User: Which surface of Escherichia coli YdiL, an uncharacterized protein, does this nanobody cover?

Target: MNAYELQALRHIFAMTIDECATWIAQTGDSESWRQWENGKCAIPDRVVEQLLAMRQQRKKHLHAIIEKINNRIGNNTMRFFPDLTAFQRVYPDGNFIDWKIYQSVAAELYAHDLERLC

Starting nanobody: QLQLQESGPGLVKPSETLSLTCTVSGGSVKSSDYDWGWIRQPPGKGLEWIGHISYKIYISYNPSLENRVTISVDTSKNQFSLKLSSVTAADTAVYYCARYRGGSGRADAFDYRGQGTLVTVSS

The predicted pose of the binder on its target:
Amino acid sequence: MNAYELQALRHIFAMTIDECATWIAQTGDSESWRQWENGKCAIPDRVVEQLLAMRQQRKKHLHAIIEKINNRIGNNTMRFFPDLTAFQRVYPDGNFIDWKIYQSVAAELYAHDLERLC
Amino acid sequence: QLQLQESGPGLVKPSETLSLTCTVSGGSVKSSDYDWGWIRQPPGKGLEWIGHISYKIYISYNPSLENRVTISVDTSKNQFSLKLSSVTAADTAVYYCARYRGGSGRADAFDYRGQGTLVTVSS
Repeated sequence: MNAYELQALRHIFAMTIDECATWIAQTGDSESWRQWENGKCAIPDRVVEQLLAMRQQRKKHLHAIIEKINNRIGNNTMRFFPDLTAFQRVYPDGNFIDWKIYQSVAAELYAHDLERLC
Repeated sequence: QLQLQESGPGLVKPSETLSLTCTVSGGSVKSSDYDWGWIRQPPGKGLEWIGHISYKIYISYNPSLENRVTISVDTSKNQFSLKLSSVTAADTAVYYCARYRGGSGRADAFDYRGQGTLVTVSS
């Protein structure tokens, strides 16, 4: 994973550098994250592994939902969550990463005219 | 063997929120193979699909109800729930919880259904 791929995944998950430092790197060290994204420092293997796991989970969710869409009659709407608190009211054990994966999938489905959001 | 049991108040006042819970026995609400849904049958009418939920993956609603409906999961109790806000007499129906293999939005596409509970909206 290079610096551009790191930045691309952060944008795909709609995360700030501060959020990535907190929830992915688990250090709260935003400056280190900036140095990884600008290519000044190597990305730690544990951070790469976490991001690849998130990307894989996103892909699994997207494929599962596309299969549901292909088997339905008519258009339905997918719930979209403006914040983590709203997500946790529906999924009480859902964490920040679960929420961002969910939101990223919902956004892509809307962008491709596969789902309306509500 | 899988069993689904609805519970909640049978009488709801107009403008209030209808709230039902489905208790799942012999299966898990966390299963990635299934969607957990709500359907209803108003008196003298056919089945109407309300919505589905799959654990942390997908929530979909009938567009006619989307502004009033919330479906949620409680994994600690192995339950899923329905809330329907701002009810009127038109929301009087027998409500069923159901399991779906594959997330079809068809009211009759379930493989297991609860026995149903009548909810009457009345002042």

Reply: It covers the target's strand from Thr77 to Arg79, the helix bearing His61, Ile65 and Lys68, the loop between them, and a patch around Val90 and Tyr91. The nanobody makes most of its contacts through CDR2 and nearby framework. Numbering runs sequentially along each chain, not by an antibody scheme. All structures and binding effects here are computed, and none has been checked by experiment.

User: Does the S32T and S104D variant hold on to the target more tightly?

Reply: Seemingly not; its predicted grip stays similar. Binder position 32, in CDR1, makes no lasting contact as serine or threonine. In CDR3, Ser104 grazes target Asn71, and aspartate only brushes that residue, Arg72 and Ile73. Binder Pro63 loses contact with target Asn76. The starting design remains the running best.

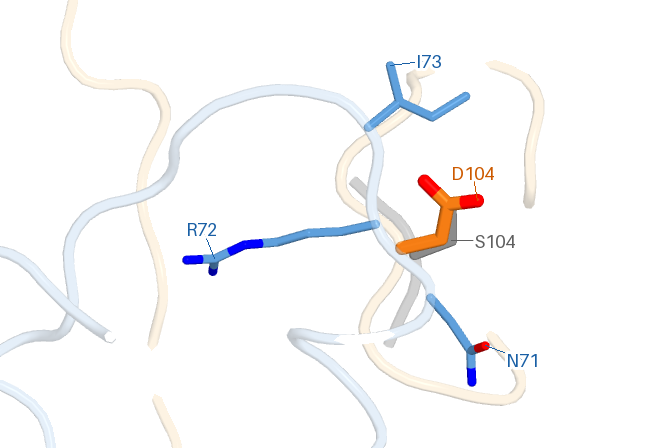
S104D is shown with the old side chain in gray, the new one in orange, and target Asn71, Arg72 and Ile73 in blue. The close-ups each come from a single predicted structure, whose polar contacts are dashed; the text follows the consensus of the predictions, so the two can differ.

User: What would you expect if I57F were applied to the binder?

Reply: Expect slightly stronger binding, probably. Ile57 in CDR2 rests against His61 and Ile65 on the target helix. Phenylalanine keeps those contacts and also reaches target Ala64 and Lys68, so covering more of the helix may explain the small gain. This variant becomes the running best.

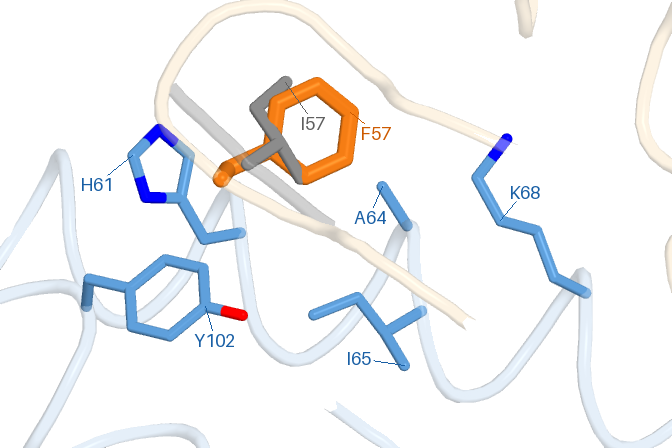
I57F is shown with target His61, Ala64, Ile65 and Lys68.

User: Estimate whether combining K56L, F57W and Y58H improves, impairs or maintains binding.

Reply: It likely impairs predicted binding. In CDR2, Lys56 lies against target Tyr91, Asp93 and Asp98, forming a salt bridge with the last, whereas leucine contacts Phe87 and Tyr91. Binder Trp57 covers the same helix residues as phenylalanine. His58 keeps the tyrosine's hydrogen bonds to target Tyr91 and Glu115 and adds one to Arg72, but stops packing against Lys68 and Glu115. No single mutation can be blamed, and none is carried forward.

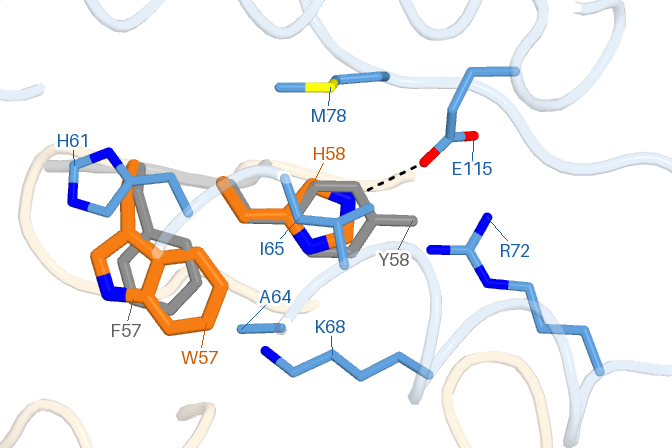
Y58H and F57W are shown with target His61, Ile65, Lys68, Arg72, Met78 and Glu115.

User: Does S104D alone make the running best hold on more tightly?

Reply: Seemingly not; the modelled grip is much the same. In the running best, binder Ser104 hydrogen-bonds to target Asn76. Aspartate keeps that bond and adds a salt bridge to target Arg72, while binder Asp35 and Phe57 lose their packing against target Lys68. Those losses, or the cost of stripping water from the charges, may cancel the gain. The mutation is dropped.

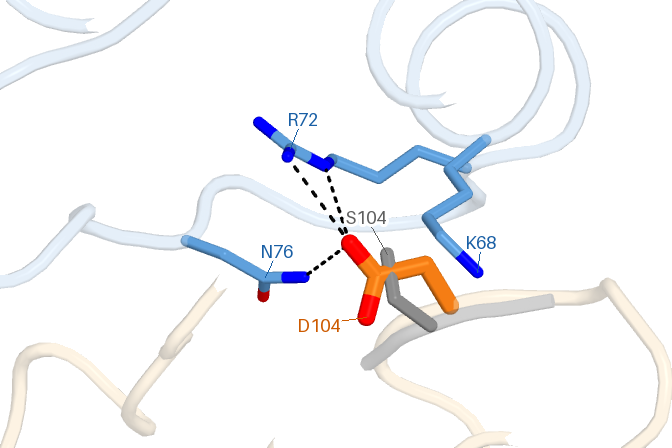
S104D is shown with target Lys68, Arg72 and Asn76.

User: What would you expect from I59L together with S104L?

Reply: Expect stronger binding, probably. In CDR2, Leu59 preserves the isoleucine's backbone pairing with target Arg79 and its packing against Arg79 and Val90, though it gives up Phe81 and Tyr91. Binder Leu104 trades the hydrogen bond to target Asn76 for packing against Lys68 and Arg72 and a backbone pairing with Ile73. Lysine and arginine have long hydrocarbon stems that plausibly suit leucine, but either mutation could be responsible. Both join I57F in the running best.

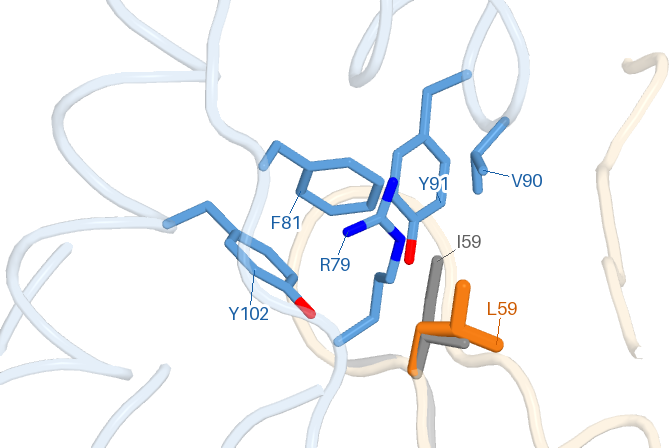
I59L is shown with target Arg79, Phe81, Val90 and Tyr91.

User: Estimate whether G105M with R106V improves, impairs or maintains binding.

Reply: The pair likely maintains it, by the predictions. In CDR3, Gly105 only skims target Ile73 and Asn76, while methionine settles against Arg72 and Asn76. Binder Val106 still touches target Ile73 but lacks the arginine's hydrogen bond to the Asn71 backbone. Meanwhile, binder Leu104 shifts to target Asn71, leaving Lys68, Arg72 and Ile73. The loop appears to exchange contacts for no net benefit, so the running best stands.

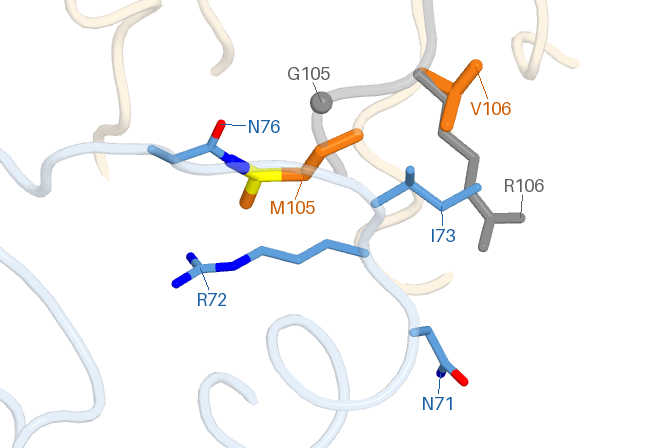
G105M and R106V are shown with target Asn71, Arg72, Ile73 and Asn76.

User: Does the Y58G variant grip the target more tightly?

Reply: Seemingly not; its predicted grip loosens greatly. Binder Tyr58 lies against target Ile65, Lys68 and Met78, and hydrogen-bonds to Glu115 and, through its backbone, Tyr91. With glycine, the nanobody cannot be placed reliably on the target. Removing the whole side chain may both leave a gap and make the CDR2 backbone too flexible. Tyrosine stays.

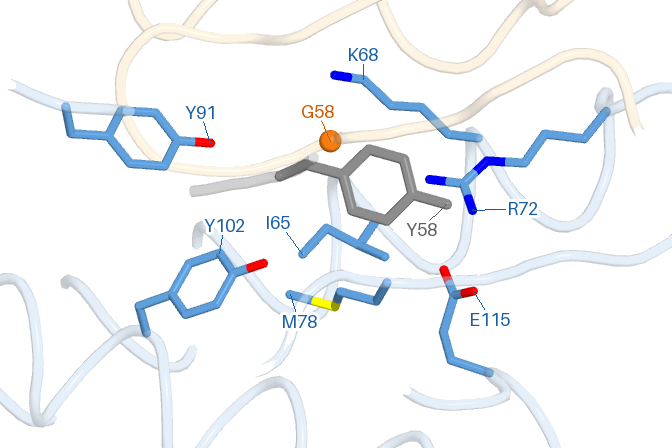
Y58G is shown with target Ile65, Lys68, Met78, Tyr91 and Glu115.

User: What would you expect if F57Y and L104E were applied?

Reply: Expect roughly unchanged binding. In the running best, Phe57 touches target His61 and Ile65, and tyrosine adds Ala64 and Lys68. Binder Glu104 merely grazes target Asn71, losing the leucine's contacts with Lys68, Arg72 and Ile73 and forming no salt bridge despite the positive charges nearby. Binder Tyr58 gains a hydrogen bond to target Arg72. Gains and losses may balance, and neither mutation is kept.

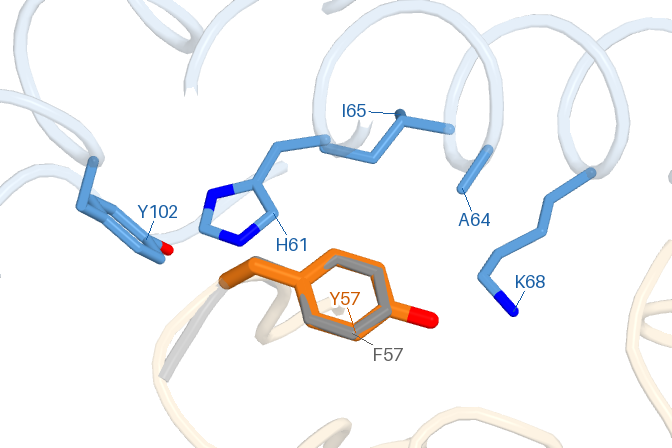
F57Y is shown with target His61, Ala64, Ile65 and Lys68.

User: Estimate whether Y55Q with G103F improves, impairs or maintains binding.

Reply: It likely impairs binding, with a large predicted loss. Tyr55 in CDR2 rests against target Asp93 and hydrogen-bonds to it, while Gly103 in CDR3 just brushes target Asn71. The variant yields no trustworthy bound arrangement, so its contacts cannot explain the result. Glutamine may forfeit useful ring packing, or phenylalanine may distort a loop that needs glycine. Both are discarded.

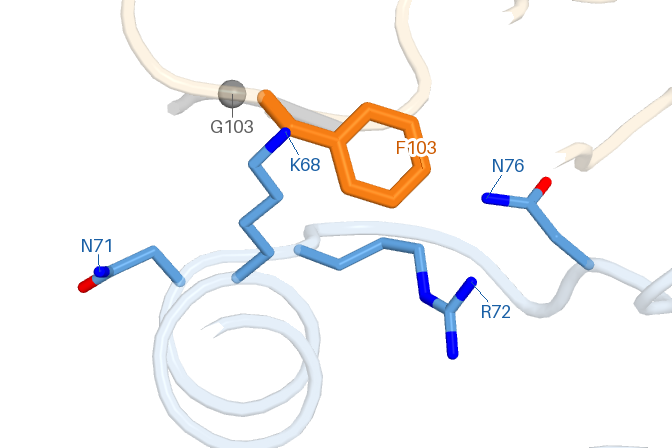
G103F is shown with target Lys68, Asn71, Arg72 and Asn76.

User: Does the variant with L59F and R106V hold on more tightly?

Reply: Seemingly not; its computed grip is far looser, and where it would sit is uncertain. In the running best, Leu59 fits against target Arg79 and Val90, and binder Arg106 contacts target Asn71 and Ile73. Because R106V is tolerated alongside G105M, suspicion falls on L59F, whose ring might disrupt the backbone pairing with target Arg79. That remains an inference, and the running best is unchanged.

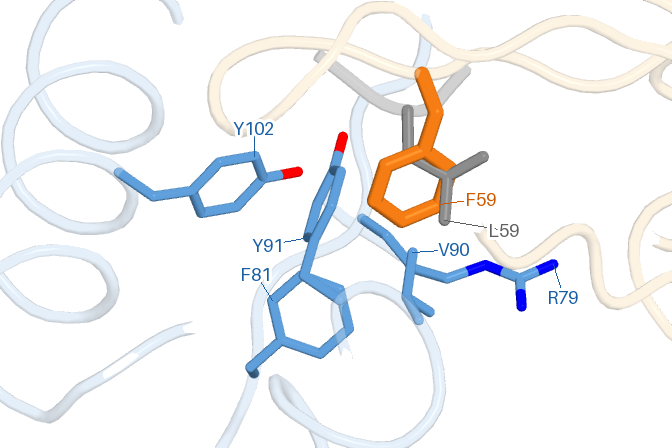
L59F is shown with target Arg79, Phe81, Val90, Tyr91 and Tyr102.

User: What would you expect from K56L, F57I and A109G together?

Reply: Expect stronger binding, probably. Binder Leu56 gives up the lysine's salt bridge to target Asp98 and its contact with Asp93, but still touches Tyr91 and Asp98 and gains Phe87. Those aromatic neighbors may suit a nonpolar side chain. Binder position 57 returns to isoleucine, still against target His61 and Ile65, and position 109 in CDR3 has no persistent contact either way.

Elsewhere, binder Tyr58 and Ser60 gain hydrogen bonds to target Asn76, and binder Leu104 reaches target Ile69. K56L also appears in the variant with F57W and Y58H that is predicted to be weaker, so the credit belongs to the combination. This becomes the running best.

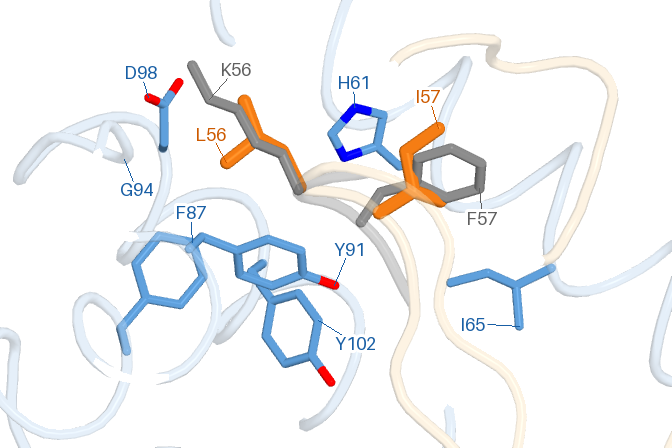
K56L and F57I are shown with target His61, Ile65, Phe87, Tyr91 and Asp98.

User: Estimate whether Y55H with L56V improves, impairs or maintains binding.

Reply: It likely impairs modelled binding. Binder His55 keeps the hydrogen bond to target Asp93 but loses the tyrosine's packing there. Binder Val56 touches target Phe87, Tyr91 and Asp98, as leucine does. Other CDR2 hydrogen bonds rearrange, with those to target Asn76 and Tyr102 lost and others to Lys68 and Arg72 gained. The smaller side chains may seat the loop less snugly, though their effects cannot be separated. Neither is kept.

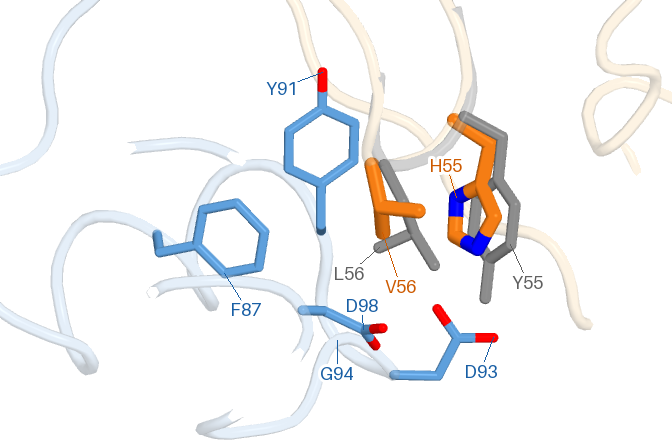
L56V and Y55H are shown with target Phe87, Tyr91, Asp93 and Asp98.

User: Does the S60F variant hold the target more tightly?

Reply: Seemingly not; its predicted grip loosens. Ser60 in CDR2 hydrogen-bonds to target Asn76 and the backbone of Thr77. Phenylalanine replaces these bonds with packing against target Ile65, Asn76 and Met78, while binder Tyr58 loses its hold on the latter two. The ring probably crowds its neighbor at a site better served by a small hydroxyl group. Serine stays.

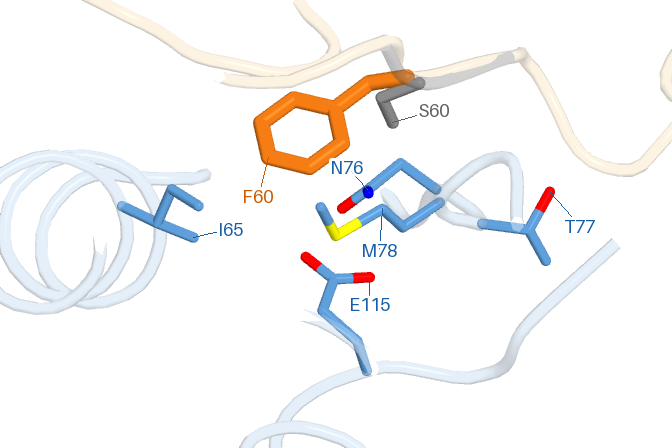
S60F is shown with target Ile65, Asn76, Thr77 and Met78.

User: What would you expect if D35L were applied?

Reply: Expect roughly unchanged binding. Asp35 in CDR1 rests against target Lys68 and forms a salt bridge with it, and leucine retains only the packing. Binder Tyr58 and Ser60 lose their hydrogen bonds to target Asn76, while the backbone of binder Leu104 gains one. The salt bridge appears dispensable, perhaps because water competes for both charges. The running best keeps aspartate.

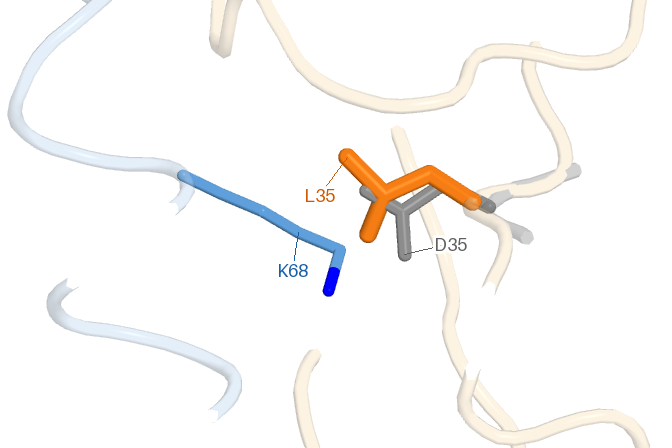
D35L is shown with target Lys68.

User: Estimate whether Y58S with L59V improves, impairs or maintains binding.

Reply: It likely maintains predicted binding. Binder Ser58 keeps the contact with target Ile65 and the backbone hydrogen bond to Tyr91, but loses Lys68, Asn76, Met78 and Glu115. Binder Val59 retains the leucine's contacts and adds target Phe81, while binder Ser60 loses its hydrogen bonds. The contacts do not readily explain why so much loss is tolerated. Serine may preserve a backbone shape that glycine cannot, or valine may compensate. The running best stands.

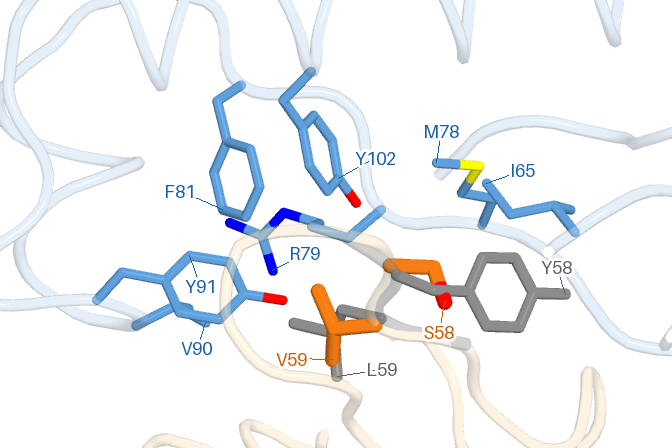
L59V and Y58S are shown with target Ile65, Met78, Arg79, Phe81, Val90 and Tyr91.

User: Which design comes out best overall?

Reply: It is the one carrying K56L, I59L, S104L and A109G, with position 57 back at isoleucine. It is predicted to bind far better than the start, and its interface is modelled with confidence.

Final nanobody: QLQLQESGPGLVKPSETLSLTCTVSGGSVKSSDYDWGWIRQPPGKGLEWIGHISYLIYLSYNPSLENRVTISVDTSKNQFSLKLSSVTAADTAVYYCARYRGGLGRADGFDYRGQGTLVTVSS

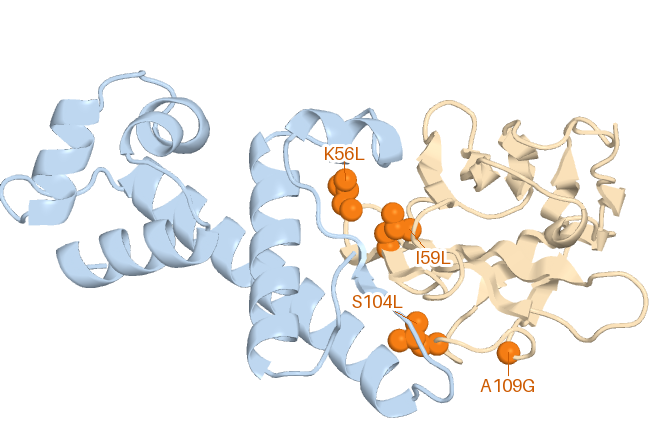
The final complex is shown with the target in pale blue, the binder in pale orange, and the side chains that differ from the start as orange spheres.

User: What does this target want from a binder?

Reply: The predictions favor a CDR2 that lies along the target strand, with binder positions 59 and 61 pairing backbones with target Arg79 and Thr77, supported by framework Val73 against target Val90. They favor an aliphatic side chain at binder position 59, serine at 60, and tyrosine at 55 against target Asp93. Binder position 57 accepts isoleucine, phenylalanine or tyrosine against the helix. Binder Tyr58 reaches widely, although serine is tolerated there alongside Val59.

As parts of combinations, the predictions also favor leucine at binder position 56, beside target Phe87 and Tyr91, and at 104, along target Lys68 and Arg72. Adding a salt bridge at binder position 104 or removing one at 35 makes little computed difference. The predictions argue against glycine at 58 and phenylalanine at 60. Less certainly, since these mutations come in pairs, they also disfavor phenylalanine at 59 or 103 and replacing binder Tyr55.